# Swapping residues on a nanobody against ribosomal protein bS6m

The starting design was a 117-residue nanobody modelled against a helix and the neighbouring strands of bS6m, a small-subunit protein of the fungal mitochondrial ribosome.

Target sequence: MLYELIGVVRPGRPQEVKEIVLTAGQTILRGGGVIRDIANWGVFMLPRSATRSQMRYHEGHYFVLRYDSGVDAQRSLREALRLDPRVIRSSTVKLGDGKLESLSKLGKIRWATAGKDRELM

Starting nanobody: QLQLVESGGGLVQAGGSMRLSCAASGFIEDLTTGWHRQAPGKQRELVAKIAYGIPIYDDSVKGRFTISRDNTKNTVYLQMNSLKVEDTAVYYCAASDDPSGYTIDYWGQGTQVTVSS

Numbering is sequential along each chain, with no antibody scheme. CDR2 supplied most of the contact: Y52 lay against target K18, V21 and I38, I54 sat between helix and strand, and I56 rested on the strand. Binder D30 and D59 formed salt bridges with target K18 and R36 respectively, while S100 and Y102 of CDR3 touched target A39.

All structures and binding outcomes here were computed, and none was checked by experiment.

## I56Y

The CDR2 swap I56Y was predicted to impair binding severely. Isoleucine had fitted against target I35, D37 and I38, whereas the tyrosine mutant could not be placed reliably. The aromatic ring was probably too bulky to lie so close to the strand.

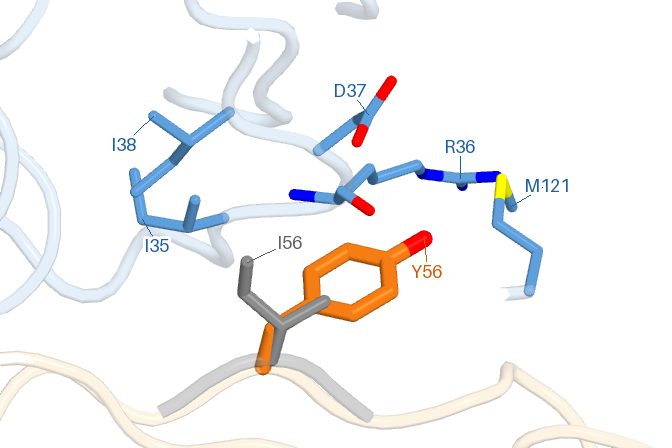
I56Y laid onto the earlier pose, with the old side chain gray, the new one orange, and target I35, R36, D37, I38 and M121 blue. Only one of the repeated predictions is pictured each time, with dashes for its possible hydrogen bonds; only those that persist from model to model count as bonds in the text.

## G53A and Y102E

Combining G53A in CDR2 with Y102E in CDR3 put the mutant far behind the starting design in the prediction. G53 had grazed target L22 and Y102 had leaned on target A39, but now no dependable pose emerged. Alanine may have strained a turn suited to glycine, though either swap could have been responsible.

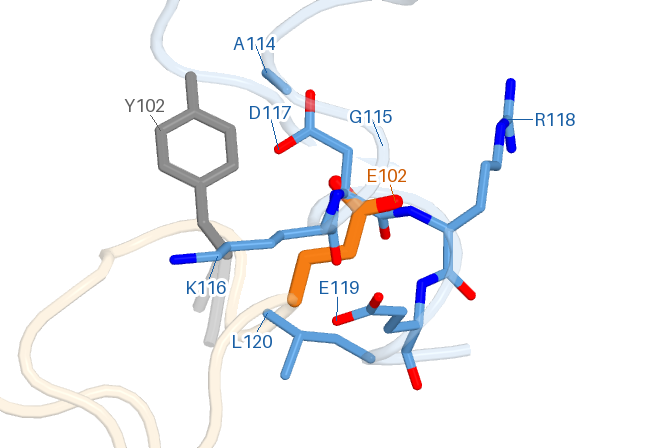
Y102E laid onto the earlier pose, beside target residues A114 through L120.

## Y57L and S100L

With Y57L in CDR2 and S100L in CDR3, the modelled interface deteriorated sharply. Y57 had made no lasting target contact, while S100 had touched target A39. The mutant's placement was uncertain, perhaps because leucine needed more room by the strand than serine.

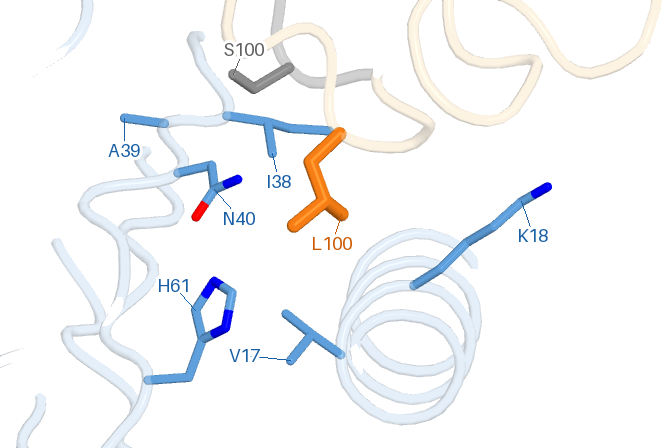
S100L with target V17, K18, I38, A39, N40 and H61.

## A51Y and I54P

The CDR2 pair A51Y and I54P was expected to reduce affinity greatly. A51 had only brushed target I38, but I54 had nestled among target L22, G25, L29, I35 and I38. No convincing pose remained. Proline would plausibly fill that hydrophobic patch poorly, and the added tyrosine may have crowded the loop.

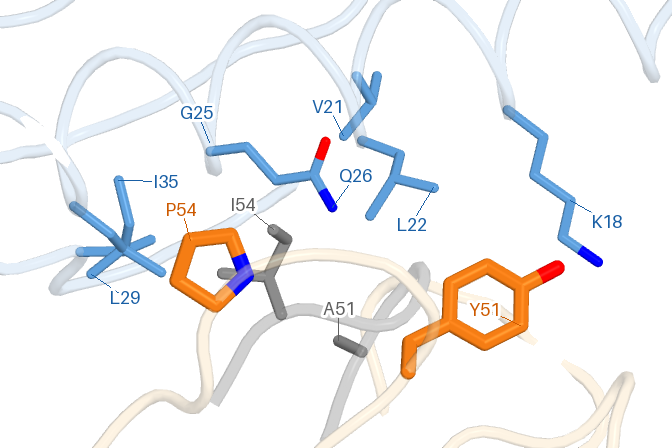
I54P and A51Y laid onto the earlier pose, with target residues including L22, G25, L29 and I35.

## E29D and D97S

E29D in CDR1 together with D97S in CDR3 was predicted to improve binding. Neither position held a steady target contact before or after. However, the pose shifted, and binder P99 came to rest against target I38 and N40, which suggests an indirect effect on how CDR3 sat. Both swaps were carried forward in the best design so far.

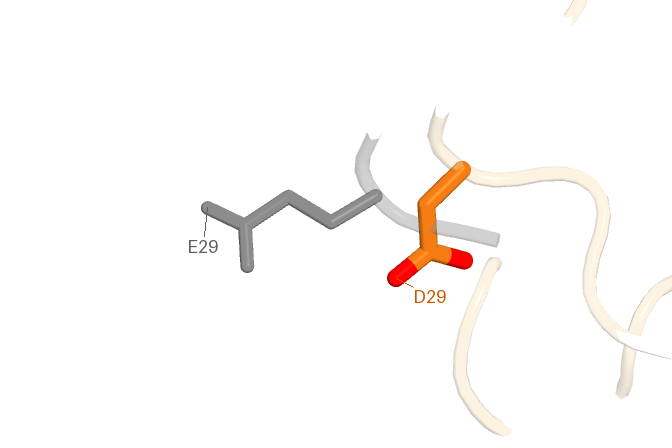
E29D, with no target residue near enough to draw.

## D98K and Y102D

The CDR3 mutant carrying D98K and Y102D came out ahead of the best design so far in the prediction. Position 98 had no persistent contact with either side chain, and position 102 gave up a faint touch on target W111. The contacts did not explain the gain. Both swaps were kept.

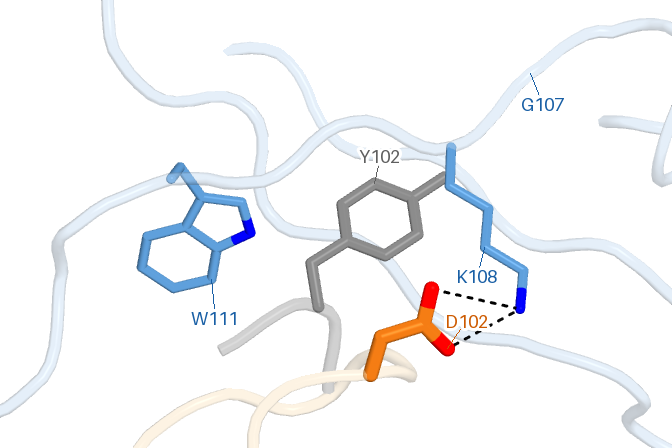
Y102D with target G107, K108 and W111.

## P55N and I56V

The predicted effect of P55N with I56V, both in CDR2, was strongly negative. P55 had lain against target L29, and I56 along target I35 through I38; the mutant had no trustworthy placement. Losing proline's rigidity, shortening the hydrophobic side chain at 56, or both may have loosened the fit.

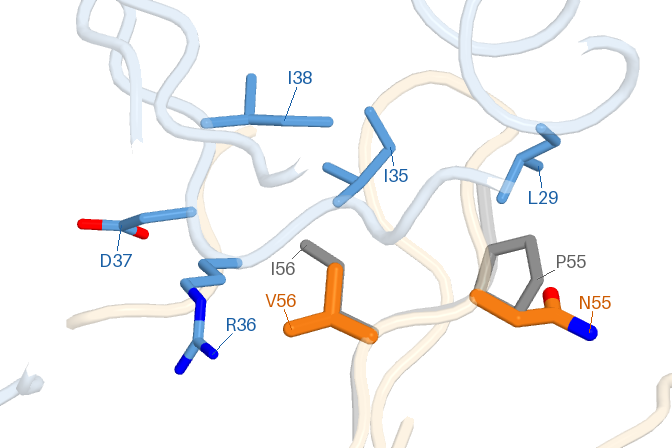
I56V and P55N laid onto the earlier pose, with target L29 and I35 through I38.

## D102Y

Restoring the CDR3 tyrosine with D102Y was predicted to weaken binding substantially. Unlike aspartate, tyrosine engaged the target, hydrogen bonding to D37 and touching A39. Yet the pose shifted, separating binder I56 from target R36 and binder P99 from target A39. The new contacts apparently cost a better overall arrangement. This single swap also suggests that Y102D contributed to the earlier gain.

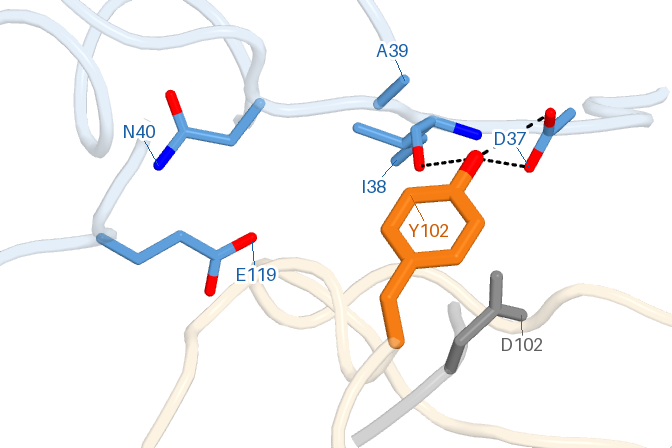
D102Y, with the old binder laid onto the new pose, beside target D37 through N40 and E119.

## Y52H and I56F

Changing CDR2 through Y52H and I56F left the mutant far behind in the prediction. Y52 had covered target K18, V21 and I38 and hydrogen bonded to N40, while I56 had followed the target strand. The complex could no longer be modelled with confidence. Histidine lacks tyrosine's reach, and phenylalanine may have crowded the strand, as suspected for I56Y.

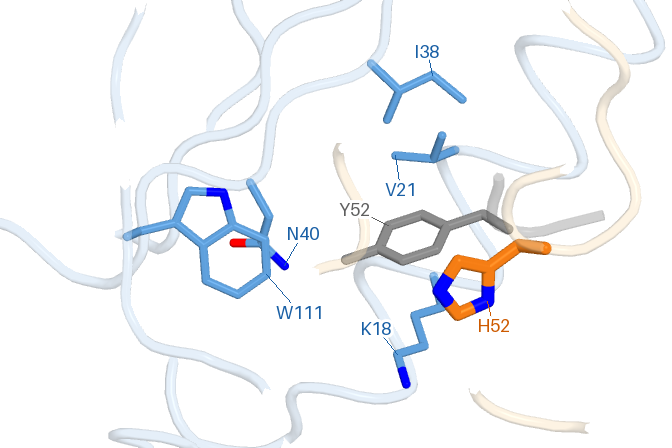
Y52H laid onto the earlier pose, with target K18, V21, I38, N40 and W111.

## G101M

The single CDR3 swap G101M was expected to enhance affinity. Neither glycine nor methionine touched the target consistently, so direct contacts offered no explanation. Replacing a flexible glycine might have steadied the neighbouring P99 and S100. M101 joined the best design so far.

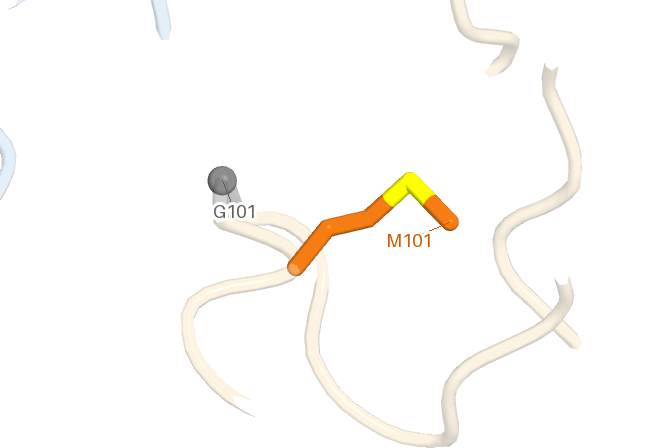
G101M, with no target residue within drawing distance.

## K49R and P99K

The modelled interface deteriorated badly with K49R in CDR2 and P99K in CDR3. K49 had formed a salt bridge with target D37, and P99 had sat against target I38, A39 and N40. No reliable pose survived. Arginine keeps the positive charge, making the loss of the compact, rigid proline the likelier cause, although neither swap was tested alone.

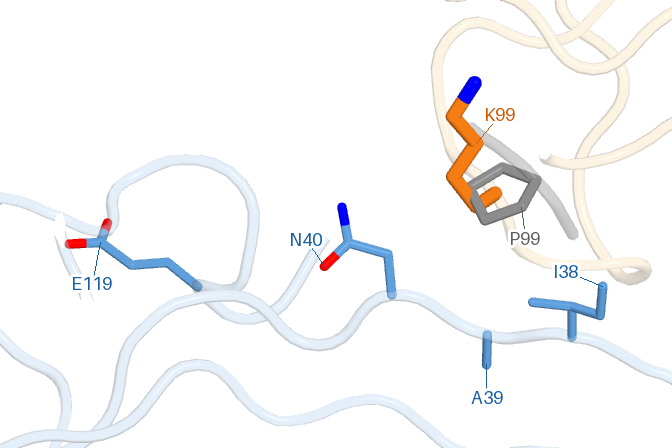
P99K with target I38, A39, N40 and E119.

## D30E and Y52D

Pairing D30E in CDR1 with Y52D in CDR2 had a large negative predicted effect. By this stage D30 only skimmed target K18, whereas Y52 bridged the target's helix and strand. The mutant's position was unresolved. A short, charged aspartate would probably be a poor substitute for a ring lying against target V21 and I38.

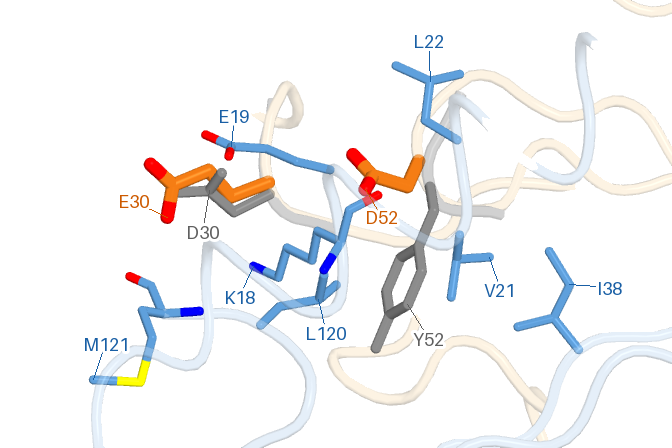
Y52D and D30E laid onto the earlier pose, with target residues including K18, V21, L22 and I38.

## L31M and T32W

The CDR1 swaps L31M and T32W were predicted to impair binding markedly. Neither original residue had a stable target contact, and M31 gained none, but W32 reached target I38, A39 and N40. The pose shifted: binder P99 left target I38 and A39, and binder S100 lost its backbone-to-backbone hydrogen bond with target I38. Tryptophan seemed to compete with CDR3 for the same surface.

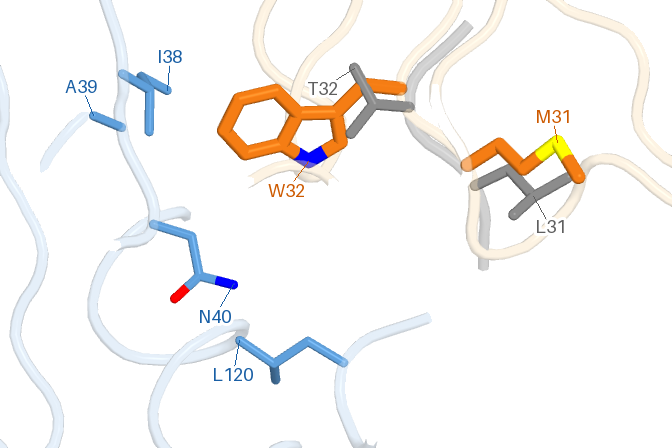
T32W and L31M with target I38, A39, N40 and L120.

## I56V and P99N

Affinity was expected to fall steeply with I56V in CDR2 and P99N in CDR3. Between them, I56 and P99 had covered the target from I35 to N40, and the mutant found no credible pose. Valine offers less hydrophobic surface and asparagine is more polar and flexible than proline, so both could have contributed.

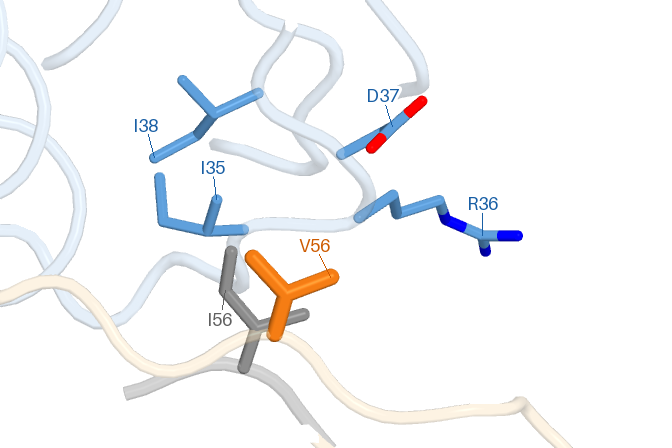
I56V with target I35, R36, D37 and I38.

## D30G and Y52F

The mutant with D30G in CDR1 and Y52F in CDR2 came out far behind in the prediction. Glycine lost the light contact with target K18. Phenylalanine still met target K18, V21 and I38 and added L120, but had no hydroxyl to bond with N40.

Binder P99 and S100 picked up contacts with target D117, while P99 lost target A39 and S100 lost its backbone bond to target I38. The tyrosine hydroxyl may have helped align the interface, though D30G could share the blame.

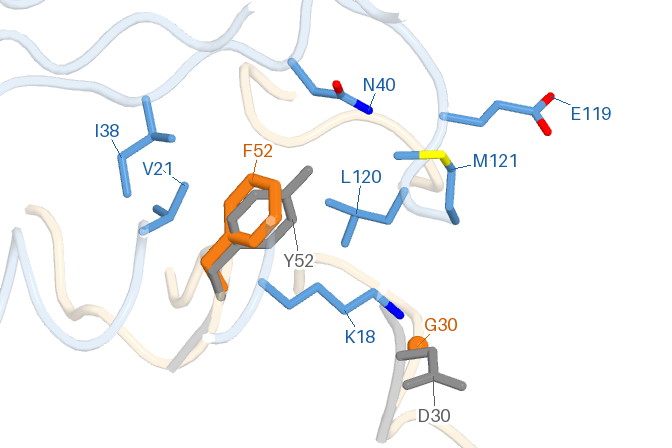
Y52F and D30G with target residues including K18, V21, I38, N40 and L120.

## T32Y and I54E

For T32Y in CDR1 plus I54E in CDR2, the predicted effect was heavily negative. The nanobody adopted a different pose, in which E54 kept none of isoleucine's contacts. Position 32, previously unengaged, now touched target L46, P47 and Y62, and hydrogen bonded to target Y62 and the M45 backbone. The cost of burying a charge in the hydrophobic patch plausibly drove the move, perhaps helped by the new tyrosine.

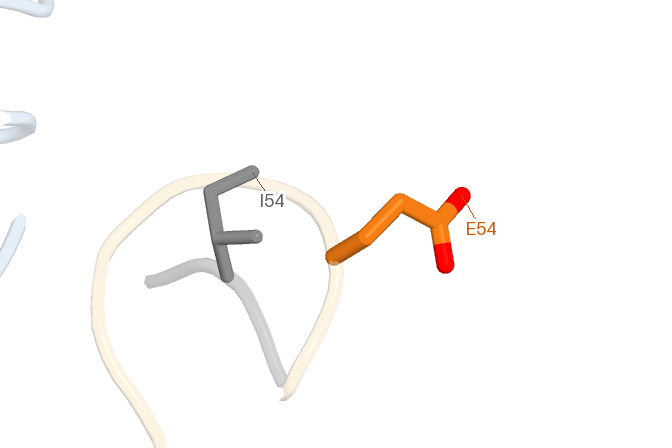
I54E, with the old binder laid onto the new pose and no target residue close enough to draw.

## G53A and S96T

G53A in CDR2 with S96T in CDR3 was predicted to impair binding greatly. G53 had lightly touched target L22, S96 had no regular target contact, and the mutant could not be positioned with any certainty. Both mutants containing G53A fared poorly, which hints at a need for glycine without isolating it.

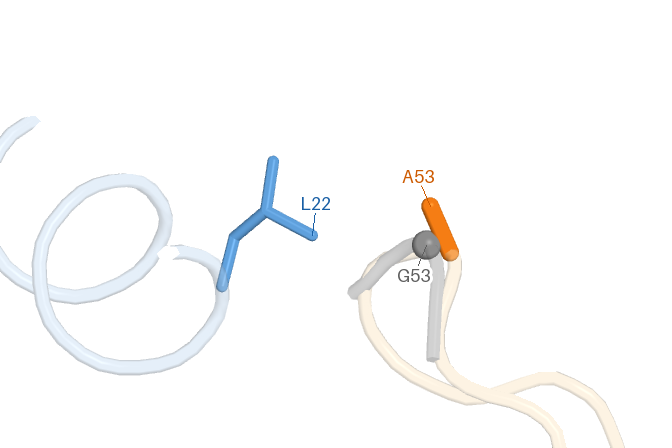
G53A beside target L22.

## The overall best design and what the target favors

The overall best design carried E29D, D97S, D98K, G101M and Y102D. It came out far ahead of the start in the prediction, with a confidently modelled interface.

Final nanobody: QLQLVESGGGLVQAGGSMRLSCAASGFIDDLTTGWHRQAPGKQRELVAKIAYGIPIYDDSVKGRFTISRDNTKNTVYLQMNSLKVEDTAVYYCAASSKPSMDTIDYWGQGTQVTVSS

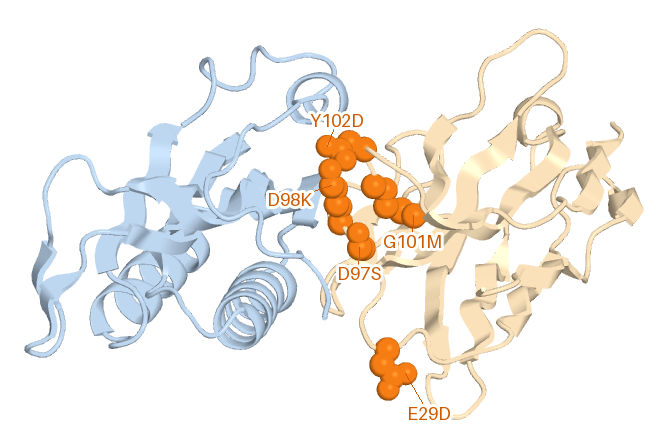
The whole final complex, with the target pale blue, the binder pale orange, and side chains that differ from the start as orange spheres.

The predictions favored keeping the CDR2 core. That meant aliphatic isoleucine at 54 for the hydrophobic patch between helix and strand, and isoleucine at 56 along target I35 through I38. At 52 it meant tyrosine, with its ring against target K18, V21 and I38 and a hydrogen bond to N40. Alongside these, positive K49 and negative D59 on the binder complemented target D37 and R36.

In CDR3, the predictions favored proline at 99 against target I38 through N40, and a loop that let the S100 backbone bond to target I38. The gains came from swaps outside the main contacts; of the changed residues, only K98 ended up resting on the target, at E119.

The models argued against aromatic bulk at binder position 56 and against restoring tyrosine at 102. With the weaker evidence of paired swaps, they also disfavored valine at 56, charge or proline at 54, large rings at 32, and replacing Y52, G53 or P99. Above all, they disfavored new contacts that came at the expense of CDR3's fit on the target strand.